Nanobody mutants against ribosome-binding factor A

Target, ribosome-binding factor A from the Parcubacteria group: MSNFRDIKIENRVKELSASFIEREASPSSLITVTRVLMSKDSKKAKIMISVLPKEKENAAYGFIKRNLGEMRKYISSSLKINPIPFLDVEIDEGEKNRQKIDELLNNS

Starting nanobody: QVKLEESGGGLVQAGGSLRLSCAASGRTSSIHNFGWFRQTPGKERELVAAIRLMRGSTHYADSVKGRFTISRDNAKSTVYLQMNSLKPEDTAVYYCAAVDLGISKLYWGPGTQVTVSS

A model of the two together, with the target as the first chain:
């Protein structure tokens, strides 16, 4: 279980990573930061994303993966905590499946 | 939260034009990324056009380049899709989608029908 401090950090990292992506990523896809998963020692944060359309998924993932250092720098400039967790990115397969189900249900 | 609503769909002859609107209401201050998708029965939703509101950068599917233009109003709460030189294959339900950066959530509108007759 995350403690209160970790939940606050997760929310700020989630907001700031989403802002970085909105500012810097190609407009060819809609990228949603769905969750941030902090390691137990709070030294690592995994940025979970979903991407629409699916065909742009690899390009969006690759862009973010290549720019994790710049993203960390952006987040660091906005937070007073030091050190900022090291970042990684991963496709949120659970959220991708939920969005697919929602599409099917809403097309009735 | 945020509600999206499309308008401006309808029946038009091939070669004609329509302008779709996507109005965002509610807590819209953190909505910064919009897309127009379209869907025909039995197929997945296709991205048609997208805009990043911060920089105004845009993207279009190859099938609509040069014919469709995505734009926004000054308040950034309404996004438009100008559709010119319409073809029967543009017939679809058009959906607006938006990403809320503040809570990292994707919203969809209910869709608007566009029908292009030959």
């Amino acid at each position: 279980m995350s403690n209160f401090r970790d939940i606050k950090i997760e929310n700020r990292v989630k907001e700031l990573s989403a802002s970085f992506i909105e500012r810097e990523a190609s407009p060819s896809s809609l990228i949603t930061v769905t969750r941030v998963l902090m390691s137990k020692d709070s030294k690592k944060a995994k940025i979970m994303i979903s991407v629409l359309p699916k065909e742009k998924e690899n390009a969006a993932y690759g862009f973010i993966k290549r720019n994790l250092g710049e993203m960390r720098k952006y987040i660091s400039s906005s937070l007073k905590i030091n050190p900022i967790p090291f970042l990684d990115v991963e496709i949120d397969e659970g959220e991708k499946n939920r969005q697919k189900i929602d599409e099917l249900l809403n097309n009735s | 939260q945020v509600k999206l609503e499309e308008s401006g769909g309808g029946l038009v002859q091939a070669g004609g034009s329509l302008r779709l609107s996507c109005a965002a209401s509610g807590r819209t201050s953190s909505i910064h990324n919009f897309g127009w998708f379209r869907q025909t029965p039995g197929k997945e939703r296709e991205l048609v056009a997208a805009i990043r509101l911060m920089r105004g950068s845009t993207h279009y599917a190859d099938s609509v380049k040069g014919r469709f233009t995505i734009s926004r109003d000054n308040a950034k709460s309404t996004v438009y899709l100008q559709m010119n030189s319409l073809k029967p294959e543009d017939t679809a339900v058009y959906y607006c989608a938006a990403v809320d950066l503040g809570i990292s959530k994707l919203y969809w509108g209910p869709g608007t029908q566009v029908t292009v007759s030959s």

The site comprised a target helical face (Lys14 to Glu24), the following loop (Ala25 to Ser28), a strand (Ser29 to Thr34), and patches around Leu52 and Glu103. The nanobody's CDRs covered the helix, loop and strand, and its framework reached the outer patches. Numbering is sequential along each chain. All structures and binding changes were computed, and none was measured in the laboratory.

1. His32Tyr+Ile103Glu+Ser104Met was predicted to leave the binder about as potent as the starting design, which remained the running best. Met104 lost serine's hydrogen bond to the target Val33 backbone but added packing on target Ala18 and Thr32. Tyr32 lost contact with target Glu22, and Glu103 only grazed target Lys14. Gains and losses may have cancelled.

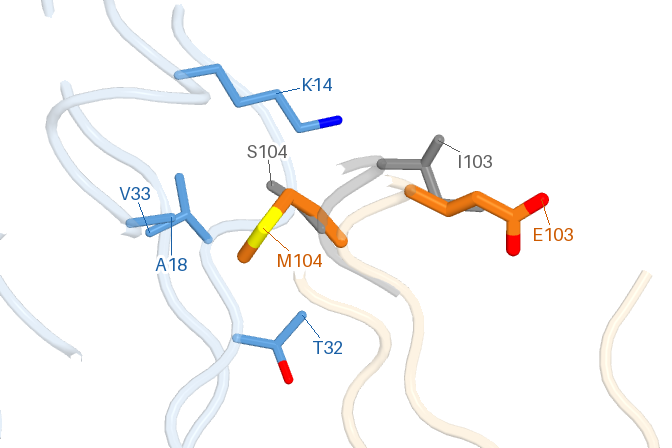
Ser104Met and Ile103Glu near target Lys14, Ala18, Thr32 and Val33, with old side chains gray, new ones orange and target residues blue. Dashes in these pictures mark polar contacts in a single prediction; only those that persist from model to model count as bonds in the text.

2. Following Gly35Ile+Ser104Arg, the binder was expected to bind far less tightly. No reliable complex emerged. Isoleucine added bulk where CDR1 skimmed target Leu30, and arginine brought positive charge near target Lys14; either could have been unfavorable.

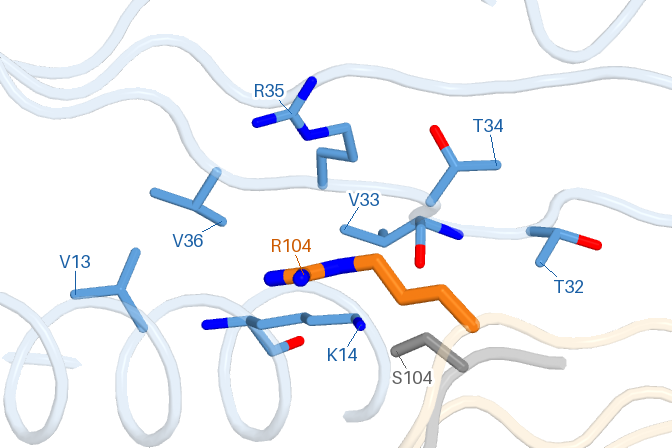
Ser104Arg, overlaid on the earlier pose, near target Lys14, Val33 and Arg35.

3. With Arg52Pro+Ile103Pro, predicted binding deteriorated sharply, and the pose became uncertain. Binder Arg52 had formed a salt bridge with target Glu22 and hydrogen bonds to the backbone of target Ile21, Ala25, Ser26 and Ser29. Proline could supply neither, and two prolines may have distorted the CDRs.

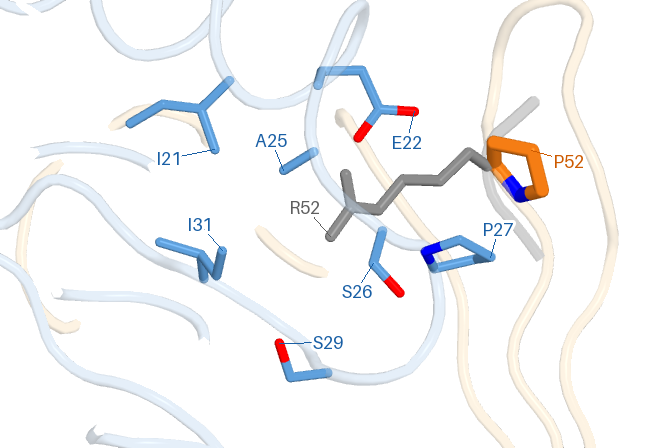
Arg52Pro, overlaid on the earlier pose, near target Glu22, Ala25 and Pro27.

4. The Phe34Tyr+Gly35Ile+Arg52His mutant was modelled as a much weaker binder, without a dependable pose. Histidine lacked arginine's reach toward the target loop, while the other mutations enlarged residues lying at the fringe of target Leu30. Their effects could not be separated.

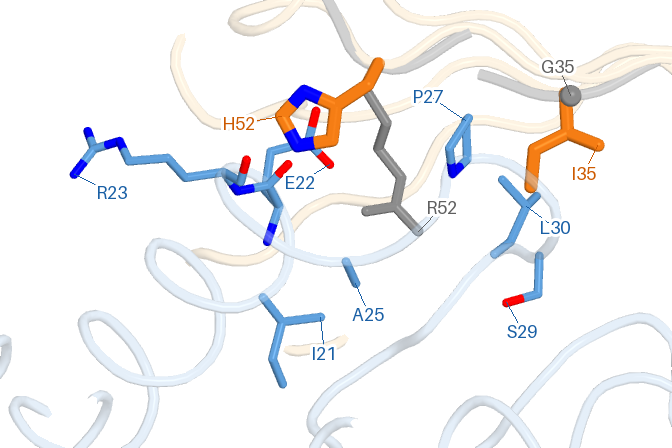
Arg52His and Gly35Ile, overlaid on the earlier pose, near target Glu22, Pro27 and Leu30.

5. The predicted effect of His32Ile+Arg52Gly was a large reduction in binding. Both original residues had packed on target Glu22. No convincing complex formed, plausibly because glycine left the surface over target Ala25 and Pro27 uncovered.

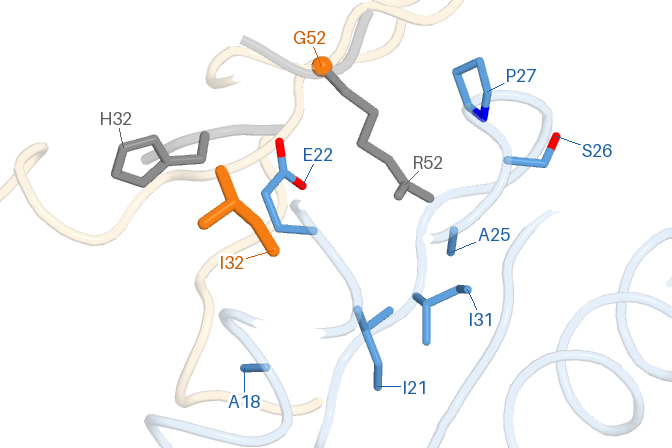
Arg52Gly and His32Ile, overlaid on the earlier pose, near target Glu22, Ala25 and Pro27.

6. His32Lys+Val99Tyr gave far weaker computed binding and no trustworthy pose. Lysine might have paired with target Glu22, but any benefit went unseen. Binder Val99 had rested on target Thr32, where tyrosine may have been too large.

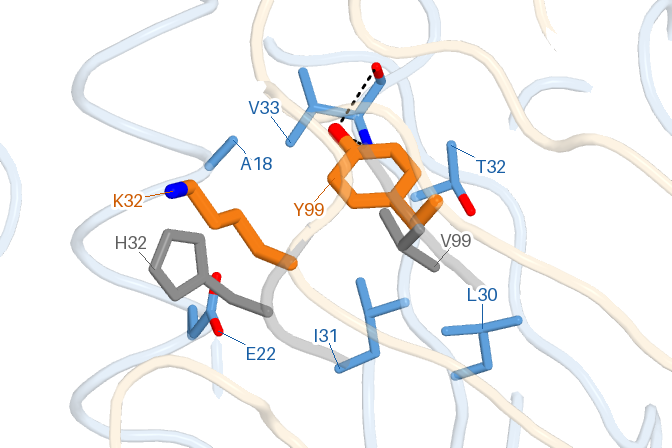
Val99Tyr and His32Lys near target Glu22, Leu30 and Thr32.

7. His32Trp+Gly35Pro+Ser104Ala was predicted to make the binder far less potent, and its placement was unresolved. Tryptophan added bulk beside target Glu22, and alanine removed the hydroxyl near target Val33. Proline in place of flexible Gly35 may have strained the nanobody's backbone.

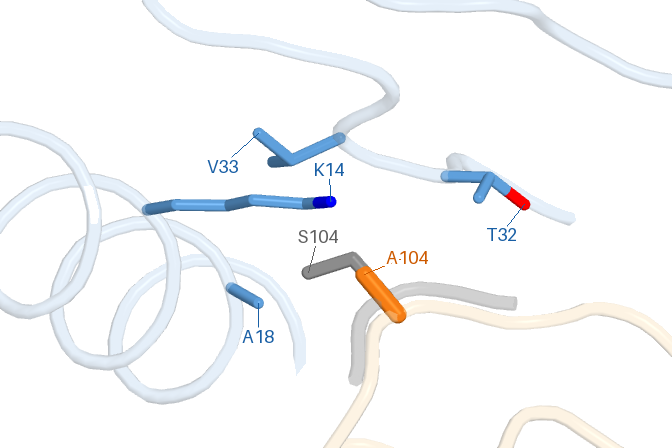
Ser104Ala near target Lys14, Ala18, Thr32 and Val33.

8. After Phe34Asn+Leu53Gly, much looser binding was expected, with no credible pose. The original residues had only brushed target Leu30 and Glu22, respectively, so contacts did not explain the loss. These hydrophobic side chains may have supported the nanobody's own structure.

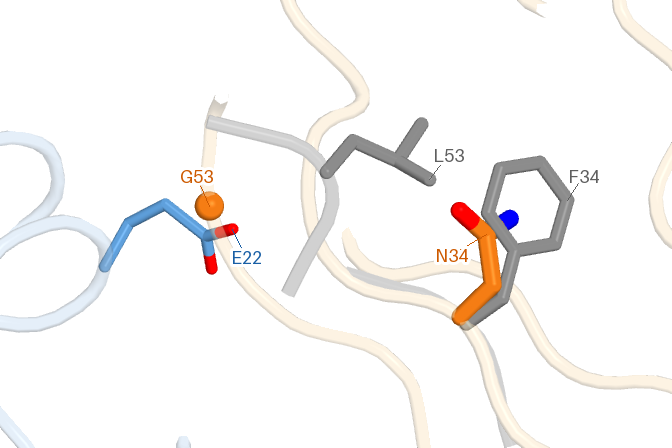
Phe34Asn and Leu53Gly, overlaid on the earlier pose, with target Glu22.

9. For Gly35Trp+Ser104Trp, modelled binding deteriorated severely, leaving the complex undefined. Two small residues, facing target Leu30 and target Lys14 and Val33, had become the largest amino acid. Crowding was a plausible cause.

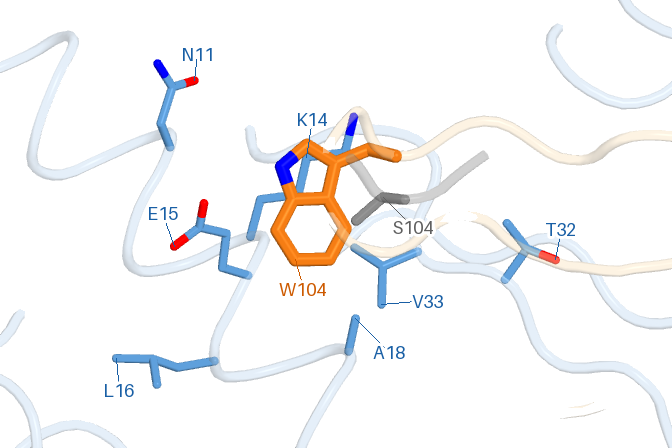
Ser104Trp near target Lys14, Glu15, Ala18 and Val33.

10. The Val99Ala+Gly102Leu mutant was a far weaker predicted binder and found no reliable pose. Alanine shortened the side chain that had packed on target Thr32. Binder Gly102 had made no persistent contact, so leucine's part was unclear.

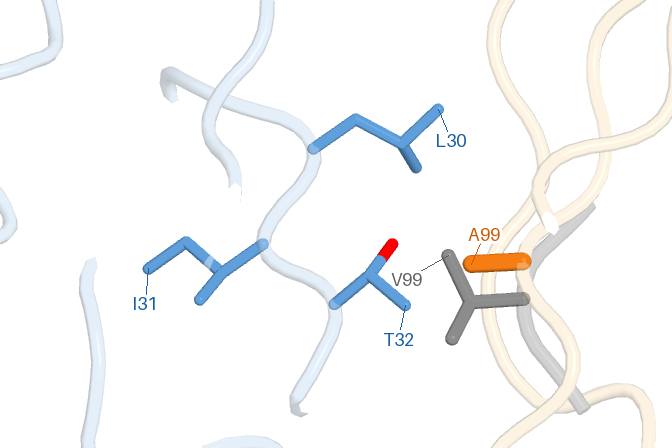
Val99Ala near target Leu30, Ile31 and Thr32.

11. The computed effect of Ala50Met+Arg52Phe+Thr58Leu was a steep drop in binding, with the pose uncertain. Phenylalanine removed arginine's polar contacts, while the other mutations enlarged residues on the edge of target Pro27. Together they may have overfilled the space around the target loop.

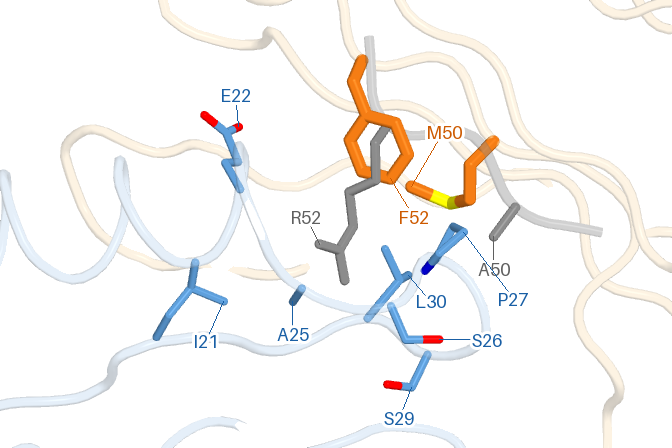
Arg52Phe and Ala50Met near target Glu22, Pro27 and Leu30.

12. Arg52Lys+Ser57Arg+Leu101Thr gave weaker computed binding. Lys52 kept the charge but lost the salt bridge, and a single hydrogen bond to the target Glu22 backbone replaced arginine's network. Thr101 lost leucine's packing on target Ala18. New hydrogen bonds from binder Arg57 to the backbone of target Arg23 and Ala25 apparently did not compensate.

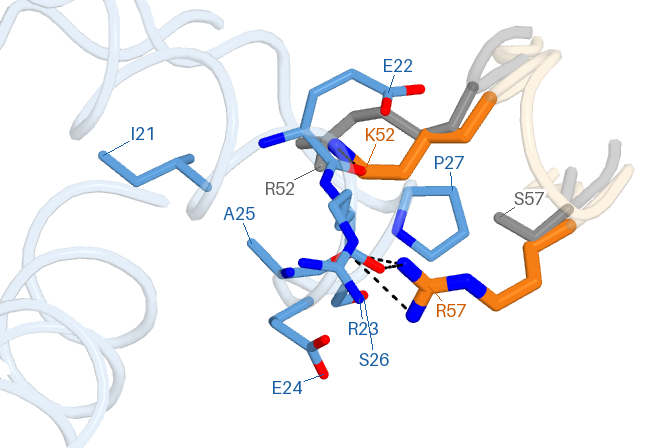
Arg52Lys and Ser57Arg near target Glu22, Arg23, Ala25 and Pro27.

13. Arg52Phe+Met54Arg+Leu101Lys was predicted to lower potency greatly, and no dependable complex resulted. All three original residues had touched target Glu22. Binder Met54 had also packed on target Arg23, so arginine there may have introduced charge repulsion.

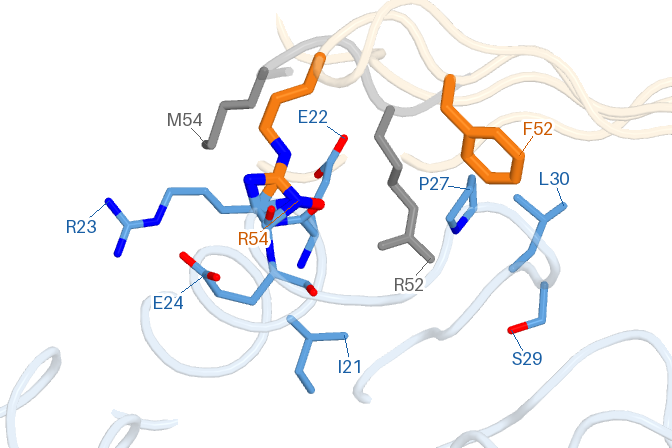
Arg52Phe and Met54Arg near target Glu22, Arg23 and Pro27.

14. Following Asn33Met+Ser104Gly, the binder was expected to bind more tightly, and this mutant became the running best. Asn33 had only skimmed the target, whereas Met33 packed on target Pro27 and Leu30, a nonpolar patch suited to methionine. Gly104 gave up the hydrogen bond to target Val33 and touched the strand only lightly, and binder Arg52 lost its bond to target Ile21. The new packing probably helped, although neither mutation was tested alone.

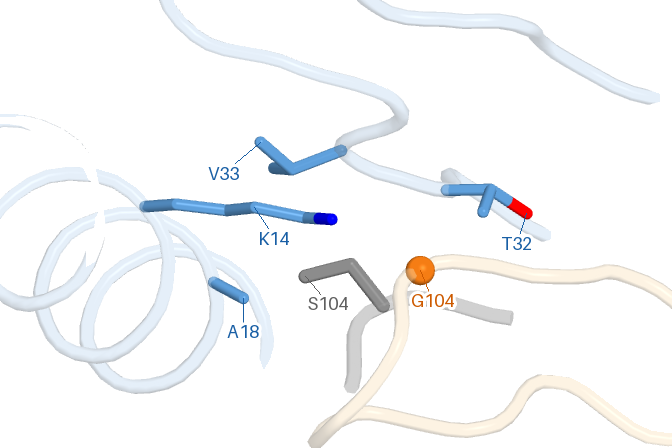
Ser104Gly near target Lys14, Ala18, Thr32 and Val33.

15. With Arg55Gln+His59Leu, predicted binding fell far below the running best, and the pose was no longer reliable. Binder Arg55 had packed on target Arg23 and hydrogen-bonded to its backbone, while His59 had lain against target Pro27 and Ser28. Shortening one and removing the other's ring may have loosened CDR2's hold.

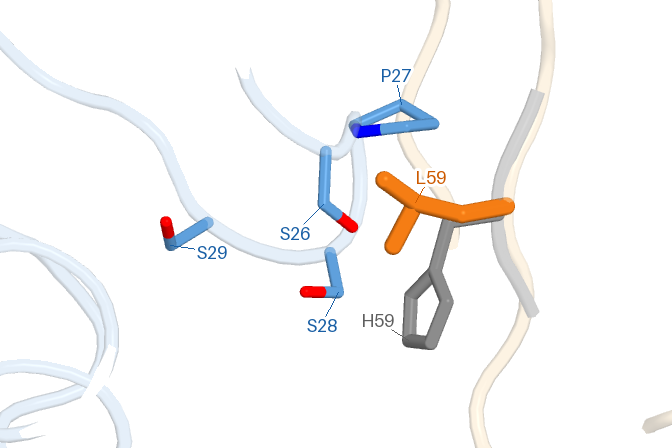
His59Leu, overlaid on the earlier pose, near target Ser26, Pro27 and Ser28.

16. The Gly102Arg+Ile103Ala mutant was a stronger predicted binder and was carried forward. Gly102 had grazed target Lys14, whereas Arg102 packed on target Glu15, an acidic partner for its positive charge. Ala103 retained the backbone hydrogen bond to target Lys14, and binder Leu101 gained contacts with target Glu15 and Ser19. CDR3 appeared to fit the helix more closely.

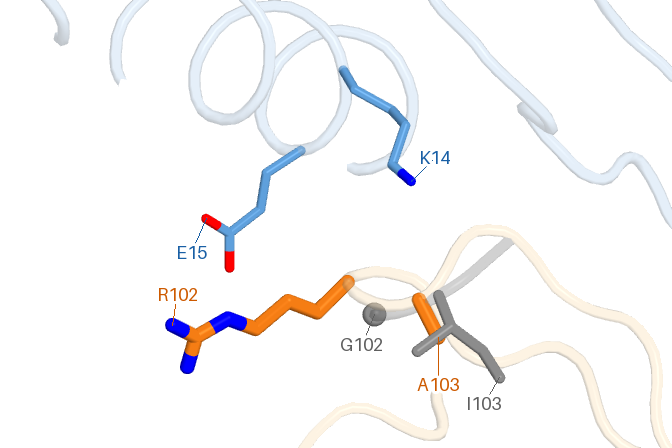
Ile103Ala and Gly102Arg near target Lys14 and Glu15.

17. The modelled effect of His32Phe+Arg52Phe+Leu101Lys was an improvement, making this mutant the running best. Phe32 kept the contact with target Glu22 and added Ala18. Phe52 exchanged arginine's hydrogen bonds for broader packing across target Glu22, Ala25, Ser26 and Pro27. Lys101, unlike leucine, formed a salt bridge with target Glu22 and a hydrogen bond to Ser19. Binder Arg55 gained bonds to the backbone of target Glu22 and Ala25, and the backbone bond to target Lys14 passed from binder Ala103 to Arg102. Neighbors thus seemed to take over Arg52's polar role. Mutant 13 had shared two of these mutations, so its loss may have reflected Met54Arg, the absence of Phe32 or the earlier background.

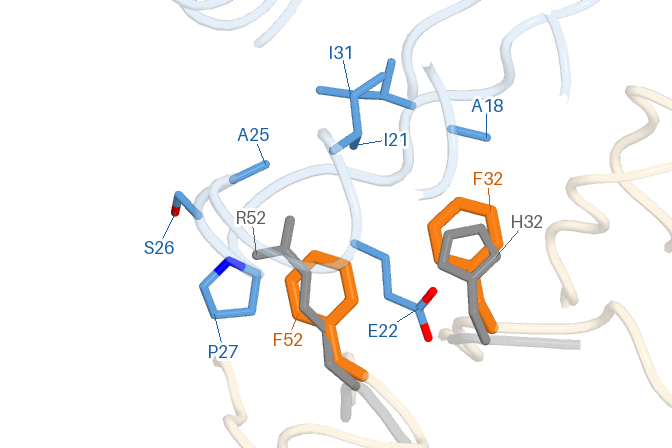
Arg52Phe and His32Phe near target Ala18, Glu22, Ala25 and Pro27.

The overall best design combined mutants 14, 16 and 17, carrying His32Phe+Asn33Met+Arg52Phe+Leu101Lys+Gly102Arg+Ile103Ala+Ser104Gly. It was predicted to bind far better than the starting nanobody, with a confidently modelled interface.

Final sequence: QVKLEESGGGLVQAGGSLRLSCAASGRTSSIFMFGWFRQTPGKERELVAAIFLMRGSTHYADSVKGRFTISRDNAKSTVYLQMNSLKPEDTAVYYCAAVDKRAGKLYWGPGTQVTVSS

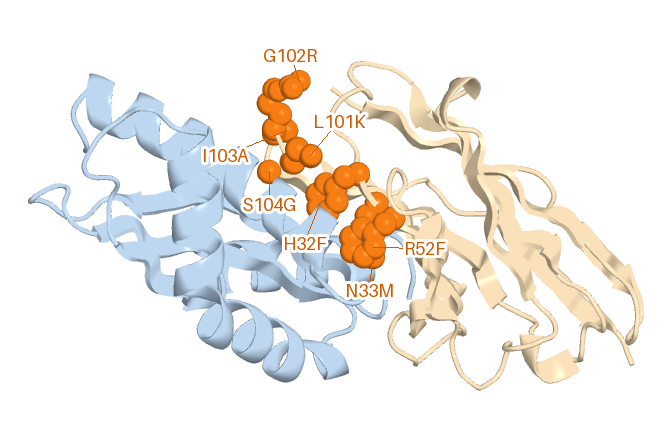
The final complex, with the target pale blue, the binder pale orange and side chains differing from the start as orange spheres.

The predictions favored positive side chains facing the target's helical glutamates: binder Lys101 at Glu22 and Arg102 at Glu15. They favored aromatic or nonpolar cover from binder Phe32 over target Ala18 and Glu22, Phe52 along the target loop, and Met33 on target Pro27 and Leu30. Binder Arg55 supplied backbone hydrogen bonds, and Met54, His59 and Val99 provided packing. Framework Phe37, Leu47 and Trp108, with CDR3 Leu106, covered target Leu30, Leu52 and Pro53. Small residues sufficed at binder positions 103 and 104.

The predictions disfavored every mutant that replaced binder Gly35, Phe34 or Val99, as well as those carrying Phe34Asn+Leu53Gly, Met54Arg or Arg55Gln+His59Leu. Because mutations always came in groups, these were cautions about combinations. Replacing binder Arg52 was favored only when a phenylalanine covered the target loop and neighboring residues supplied the polar contacts around target Glu22.